# A nanobody against a BolA/IbaG family protein

The target, a gammaproteobacterial BolA/IbaG family iron-sulfur metabolism protein: MIDDLRQCVENAIAGAIVEVSGEGNRFELRVVSDAFDGLGRVKRQQAVYAAIREHIQSGAVHAVTIRALTPAEAE

The starting binder, a 122-residue nanobody numbered sequentially: EVQLVESGGGLVQAGGSLRLFCAASGFTLSSYNVAWLRQAPGKRREWVAMIWTDGSAEYADSVKDRFTISRDNAKNTVSLQMNSLKPEDTAIYFCAADGPDTVVSLDEADHWGQGTQVTVSS

Predicted starting complex, target first:
Amino acid sequence: MIDDLRQCVENAIAGAIVEVSGEGNRFELRVVSDAFDGLGRVKRQQAVYAAIREHIQSGAVHAVTIRALTPAEAE
Amino acid sequence: EVQLVESGGGLVQAGGSLRLFCAASGFTLSSYNVAWLRQAPGKRREWVAMIWTDGSAEYADSVKDRFTISRDNAKNTVSLQMNSLKPEDTAIYFCAADGPDTVVSLDEADHWGQGTQVTVSS
Repeated sequence: MIDDLRQCVENAIAGAIVEVSGEGNRFELRVVSDAFDGLGRVKRQQAVYAAIREHIQSGAVHAVTIRALTPAEAE
Repeated sequence: EVQLVESGGGLVQAGGSLRLFCAASGFTLSSYNVAWLRQAPGKRREWVAMIWTDGSAEYADSVKDRFTISRDNAKNTVSLQMNSLKPEDTAIYFCAADGPDTVVSLDEADHWGQGTQVTVSS
């Protein structure tokens, strides 16, 4: 699951640095990308959600906390 | 002291409509992504819909075009308008919120309601 989530986000958001952590069916995604520059919090969350929508809707993932940052914010 | 309370459930004939409400006390829903889930007897809990903090929404394919989720931040509520109801929609409906950056899909969240029963008869 961790590798699947990481790969889905990496494939959807080119050049992103993706860290996935979690236990059970609850995960945290930390995504760092220039693609978030100029985007508000919801738009960033939506971009990450779109990459893992099937995992969420199918119930394979029960909860996901999304931390979407630009490289400048991640320093 | 922190609670979510669902209301608006009831018995309705197939093809009918109901509006469910999720009211928060002790915290401000406007800062949370809020999900509606449902559980039919003998079945797993199922994700139904979610509303982002900006009011945009996501829906399960099984309810798309029939259900509409909305939020009323002034009343600290989220609602689910259910139209064209089918017997398959019979379930206990729950609202859930976990945190400002969290999408709840299926599991128990930091904030759960006790549920409201929706029964759709033929």

The site combined a helical face of the target, between Arg41 and Gln57, with a loop around His62, the strand from Ala63 to Ile66, and Arg26. The binder's CDR2 lay against the helical face, while CDR3 paired its backbone with the loop and strand. All structures and binding outcomes here were computed, not measured.

## CDR3 and the helical face

Round 1 changed the binder's serine 105 and glutamate 108 to glycine. This form was predicted to grip the target more tightly and became the baseline. Gly105 gave up serine's hydrogen bonds to the target's Ile56 and Val61 but kept its backbone bond to His62. The backbone bond to target Arg26 passed from binder position 108 to Asp107. The glycines may have let CDR3 settle more comfortably, though neither was tested alone.

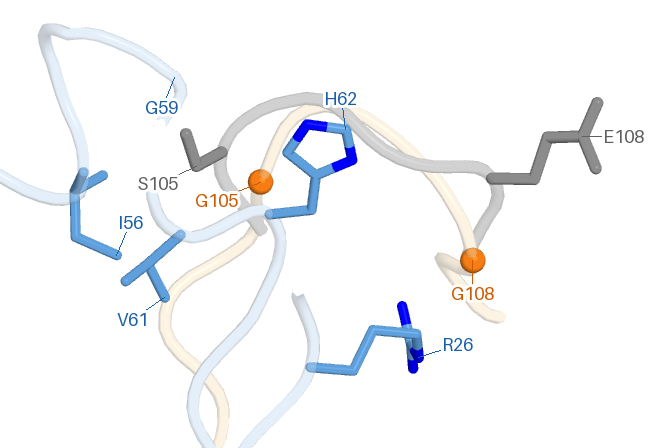
Serine 105 and glutamate 108 to glycine near target Arg26 and His62, with old side chains gray, new ones orange and target residues blue. Dashes in these pictures mark polar contacts in a single prediction; the description keeps to bonds found in a majority of the models.

Round 2 swapped tryptophan 52 to leucine and glycine 108 to aspartate. The modelled complex was far looser than the baseline's. Trp52 had covered the target's Val42, Gln45, Gln46 and Tyr49, a broad surface for leucine to fill. The variant could not be placed reliably, so its contacts were unknown.

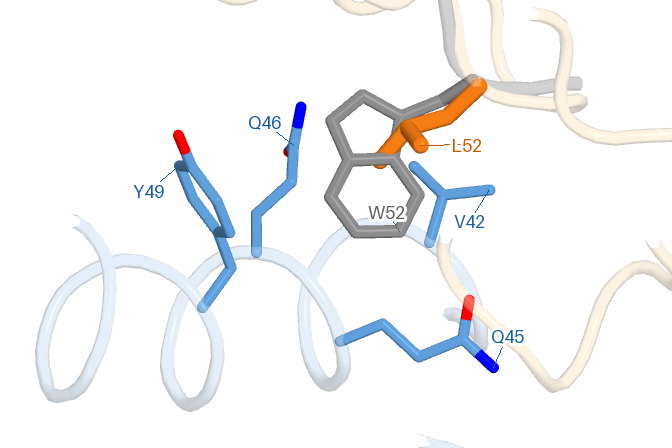
Tryptophan 52 to leucine, laid onto the earlier pose beside target Val42, Gln45, Gln46 and Tyr49.

In round 3, serine 56 to glutamine with aspartate 101 to glutamine was predicted to be detrimental to binding. Gln101 kept the backbone pairing with target Ile66 but lost aspartate's salt bridge to Arg41 and hydrogen bond to Gln45. Gln56 lost serine's bond to target Gln46. A neutral amide was probably a poor substitute for an acid facing arginine.

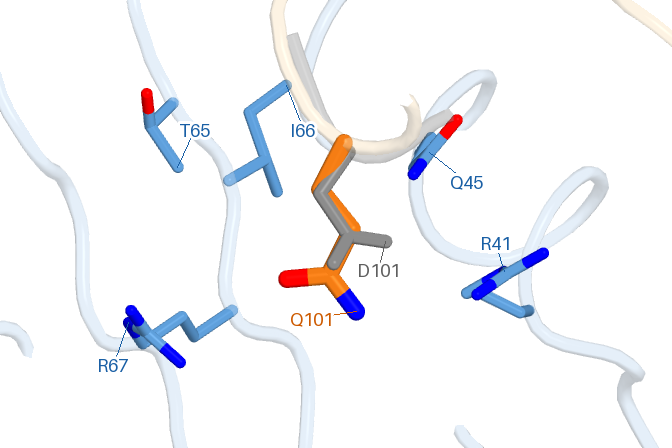
Aspartate 101 to glutamine beside target Arg41, Gln45 and Ile66.

Round 4 changed proline 100 to glutamate and glycine 105 to proline, and the computed grip was far weaker. Glu100 gained a salt bridge to target Arg41, but Pro105 lost the backbone bond to target His62. Proline has no amide hydrogen and restricts the backbone, which may have outweighed the new charge pair.

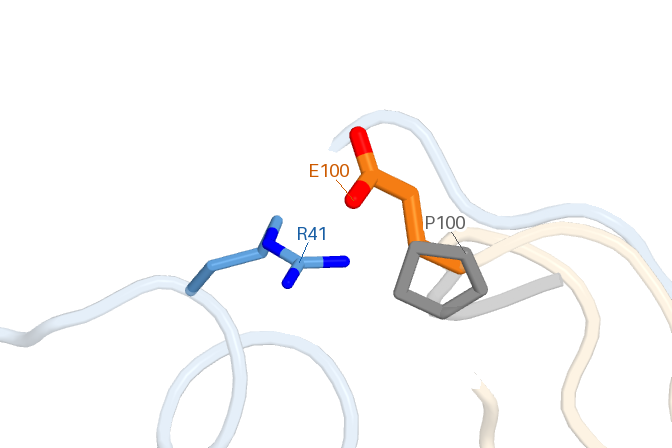
Proline 100 to glutamate beside target Arg41.

Round 5 took serine 56 to glycine and aspartate 101 to threonine, giving a looser predicted complex. As in round 3, these positions lost their side-chain bonds to the target's Gln46, Arg41 and Gln45. Both times, binder Asp54 picked up target Lys43 and Gln46, apparently without making up the difference.

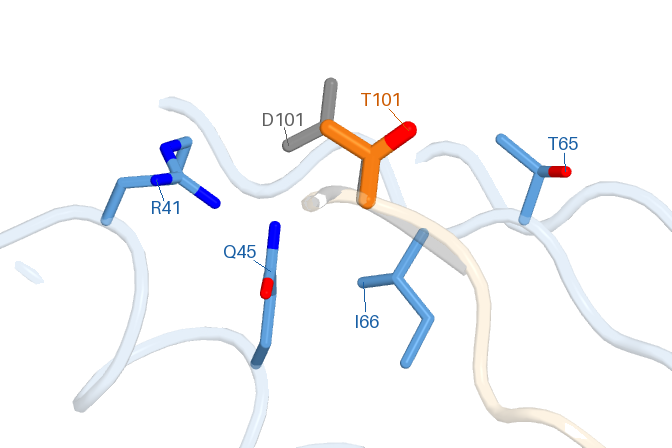
Aspartate 101 to threonine beside target Arg41, Gln45 and Ile66.

## The strand and the His62 loop

Round 6 combined tyrosine 59 to valine, threonine 102 to valine, glycine 105 to asparagine and leucine 106 to valine. The set was predicted to harm binding. Val102 lacked the hydroxyl to bond with target Thr65, and Asn105 traded the backbone bond with target His62 for contacts with Arg26 and Ala63. Val59 and Val106 kept their backbone bonds, though the shorter Val106 no longer rested against target Gly59.

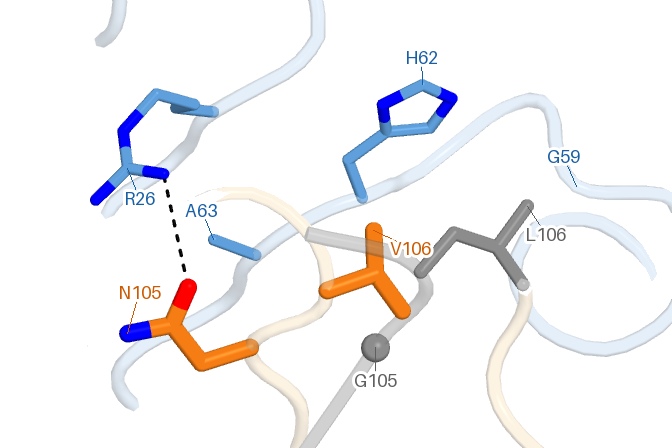
Leucine 106 to valine and glycine 105 to asparagine near target Arg26, Gly59, His62 and Ala63.

Round 7 swapped proline 100 to tyrosine and glycine 108 to methionine. This form was expected to hold the target far less tightly. Met108 reached target Ile56, but the pose shifted, and backbone bonds to the target's Arg41 and Gln57 disappeared. The original arrangement may have had no room for the added bulk.

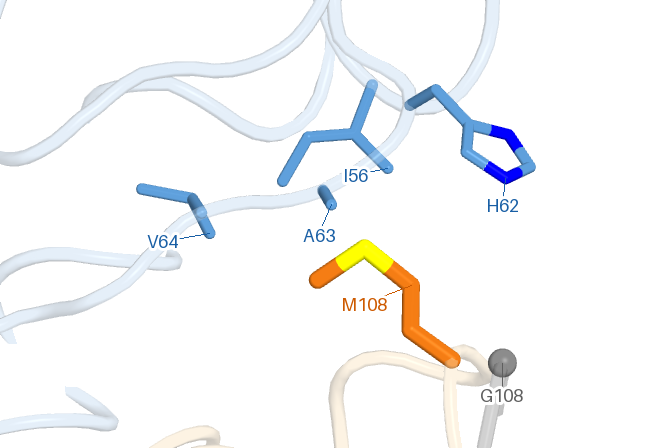
Glycine 108 to methionine near target Ile56 and His62, with the old binder laid onto the new pose.

Round 8 changed alanine 57 to glycine and aspartate 98 to alanine. The predicted complex was tighter, and both swaps joined the baseline. Neither position touched the target steadily before or after. Binder Val103 gained contact with target Val64, and Asp107 paired its backbone with target His62, but other hydrogen bonds were lost. The contacts gave no clear explanation, and the effect may have been indirect.

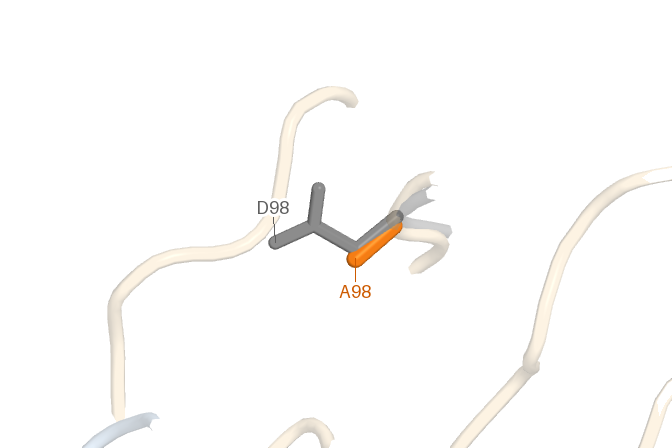
Aspartate 98 to alanine, with no target residue near enough to draw.

In round 9, leucine 106 to isoleucine with glycine 108 to serine was computed to be unfavorable for binding. Ser108 added a hydrogen bond to target Arg26, and Ile106 still lay against target Gly59 and His62. However, binder positions 106 and 107 both lost their backbone pairing with His62, so the new contacts may have come at the expense of the loop's fit.

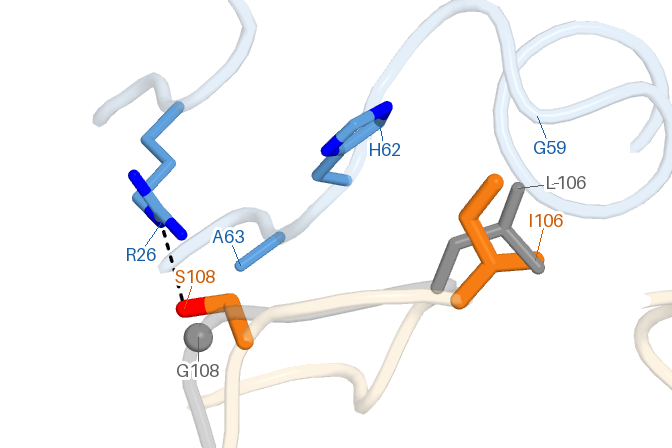
Leucine 106 to isoleucine and glycine 108 to serine near target Arg26, Gly59 and His62.

Round 10 changed serine 56 and leucine 106 to threonine. The predicted grip was about as tight as before, and the baseline stayed. Thr56 kept the hydrogen bond to target Gln46 and fitted more closely against it, while Thr106 kept its backbone bond but lost leucine's side-chain contact with target Gly59 and His62. A gain and a loss may have cancelled.

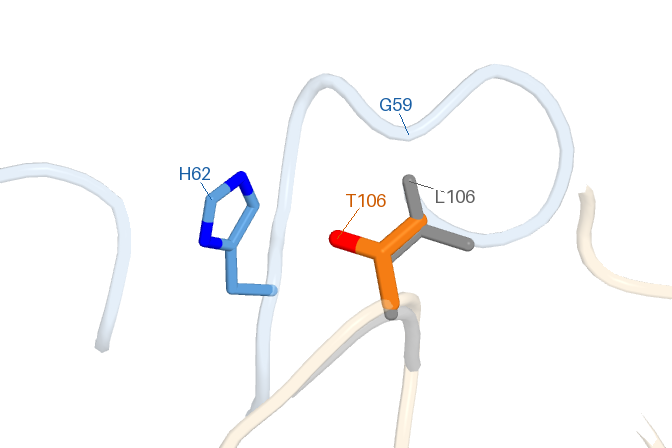
Leucine 106 to threonine beside target Gly59 and His62.

## CDR2 and the middle of CDR3

Round 11 took threonine 53 to tryptophan and threonine 102 to leucine, and the modelled complex was far looser. The threonines had hydrogen-bonded to the target's Arg41 and Thr65, respectively. Their replacements only leaned on the target, Trp53 against Arg41 and Val42, and Leu102 against Val64. Hydrophobic bulk seemed a poor exchange for small polar groups.

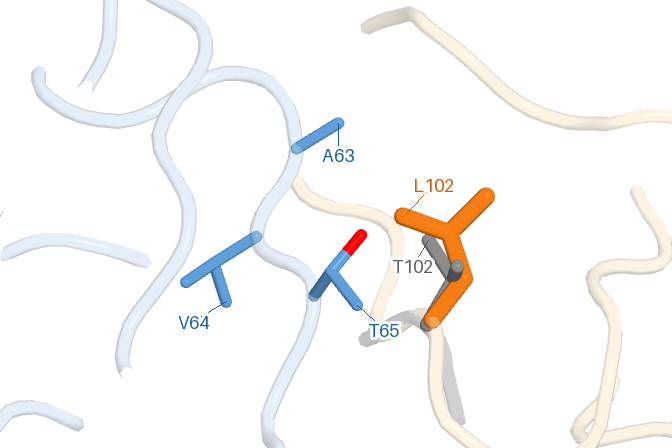
Threonine 102 to leucine beside target Ala63, Val64 and Thr65.

Round 12 combined tryptophan 52 to phenylalanine, threonine 102 to valine, valine 103 to isoleucine and glycine 108 to glutamate. The set was predicted to be highly detrimental. The smaller Phe52 ring lost the target's Gln45, Gln46 and Tyr49, and Val102 had no steady contact. Ile103 left target Tyr49 and Ile56 for Ile66 and lost its backbone bond to Val64, suggesting that even mostly conservative swaps could together unseat CDR3.

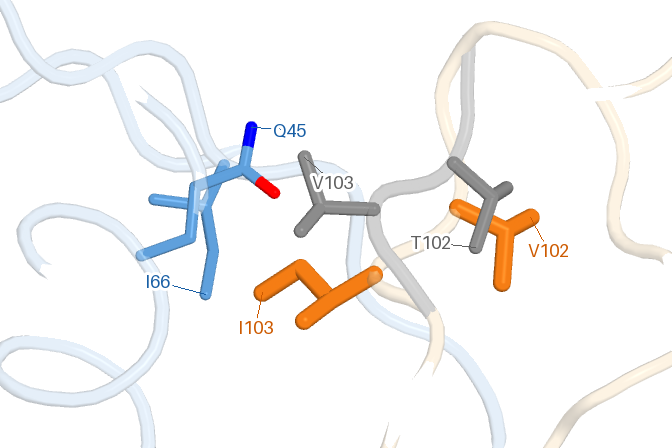
Valine 103 to isoleucine and threonine 102 to valine near target Gln45 and Ile66, with the old binder laid onto the new pose.

Round 13 swapped serine 56 to histidine and glycine 105 to glutamate, leaving a much weaker predicted grip. His56 only grazed target Gln46. Glu105 formed a salt bridge with target Arg26 but, like proline and asparagine there, lost the backbone bond to His62. That bond may have mattered more than the new side-chain contact.

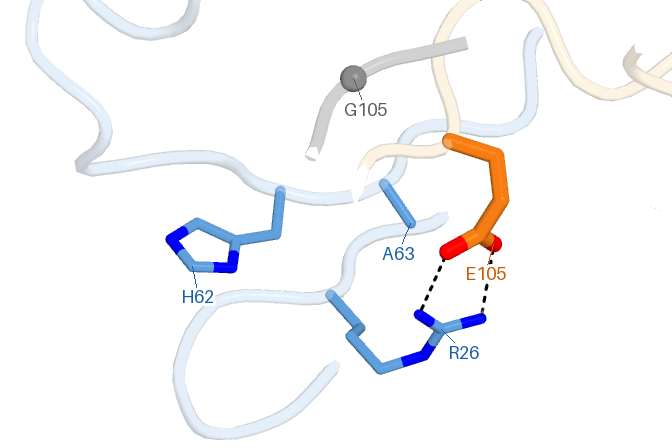
Glycine 105 to glutamate near target Arg26 and His62, with the old binder laid onto the new pose.

Round 14 changed serine 31 to glycine, serine 56 to threonine, valine 104 to isoleucine and leucine 106 to isoleucine. The computed complex was tighter, and this design became the baseline. Thr56 both bonded to and nestled against target Gln46, while binder Asp54 engaged target Lys43 and Gln46. Gly31 had no steady contact, Ile104 only brushed the target, and Ile106 lost a backbone bond but stayed against target Gly59 and His62. Round 10 had shown the same CDR2 gains, so retaining a hydrophobic side chain at 106 may have let them count, though no swap was isolated.

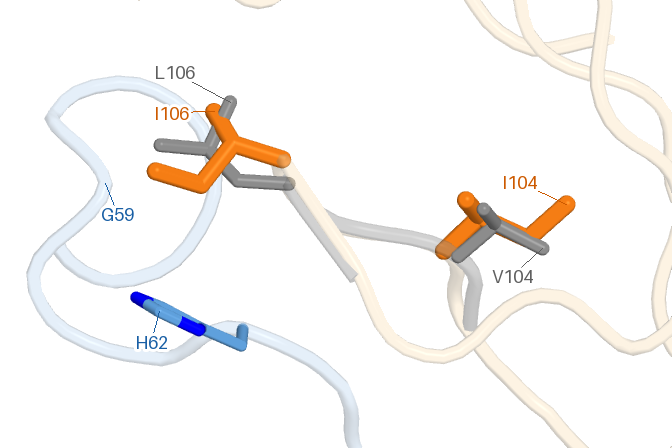
Leucine 106 and valine 104 to isoleucine near target Gly59 and His62.

Round 15 combined tryptophan 52 to leucine, threonine 56 to methionine, proline 100 to glutamate and aspartate 101 to methionine. These were predicted to damage binding severely. Leu52 lost target Gln45 and Tyr49, and Met56 lost the hydrogen bond to target Gln46. The salt bridge to target Arg41 moved from position 101 to Glu100, which apparently could not compensate.

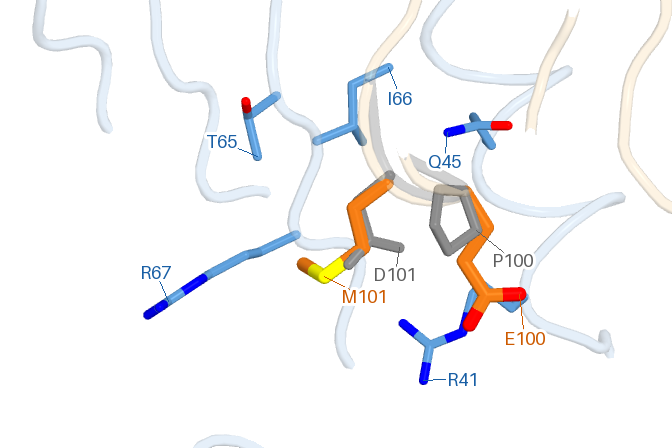
Aspartate 101 to methionine and proline 100 to glutamate near target Arg41, Gln45, Ile66 and Arg67.

Round 16 took valine 103 to tryptophan and aspartate 107 to tyrosine. This form was expected to grip far less tightly. Val103 had sat among the target's Tyr49, Ile56 and Ile66 while pairing with the Val64 backbone. Tryptophan lost all of this, probably because it was too large. Tyr107 still touched target His62 but had no charge to pair with Arg26.

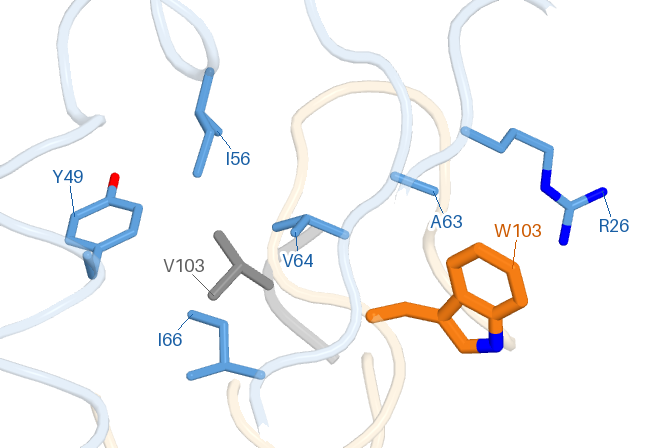
Valine 103 to tryptophan near target Tyr49, Ile56, Val64 and Ile66.

Round 17 changed tryptophan 52 to glutamine, tyrosine 59 to aspartate, threonine 102 to methionine and isoleucine 106 to leucine. The predicted complex was far looser. Gln52 hydrogen-bonded to target Gln45 and Gln46 but lost Tyr49, and Asp59 lost the backbone bond to target Gln57. Met102 lay against the target strand, and Leu106 regained its bond to target His62. Added hydrogen bonds seemingly could not replace a broad aromatic surface, though the other swaps may have contributed.

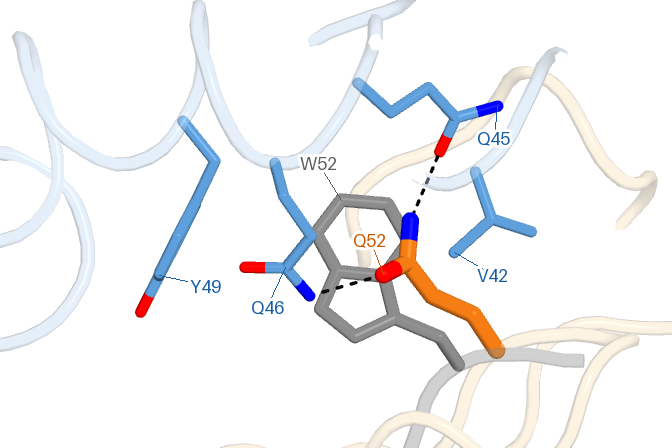
Tryptophan 52 to glutamine beside target Val42, Gln45, Gln46 and Tyr49.

## The whole interface

The best design came from round 14 and was predicted to bind far better than the start. It carried the swaps to Gly31, Thr56, Gly57, Ala98, Ile104, Gly105, Ile106 and Gly108.

Its sequence: EVQLVESGGGLVQAGGSLRLFCAASGFTLSGYNVAWLRQAPGKRREWVAMIWTDGTGEYADSVKDRFTISRDNAKNTVSLQMNSLKPEDTAIYFCAAAGPDTVIGIDGADHWGQGTQVTVSS

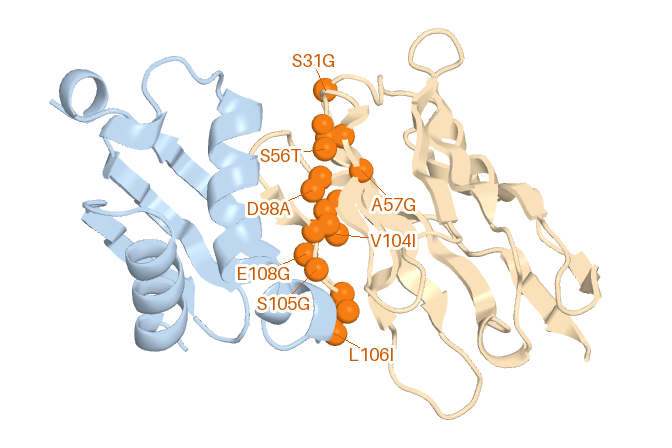
The final complex, with the target pale blue, the binder pale orange and side chains that differ from the start as orange spheres.

On the helical face, the predictions favored tryptophan at binder position 52, spanning target Val42, Gln45, Gln46 and Tyr49. Beside it, they favored a small hydroxyl side chain at 56 for target Gln46, with Asp54 facing target Lys43.

In CDR3, they favored aspartates at 101 and 107 for the target's Arg41 and Arg26, threonine at 102, and a compact valine at 103 among target Tyr49, Ile56 and Ile66. Glycine suited 105 and 108, and a branched hydrophobic residue suited 106, against target Gly59 and His62.

Although swaps were only tested in combination, the predictions argued against shrinking Trp52, neutralizing Asp101, replacing Pro100, or adding bulk at 102, 103, 105 or 108. They also disfavored gaining a salt bridge at the cost of backbone pairing with the target.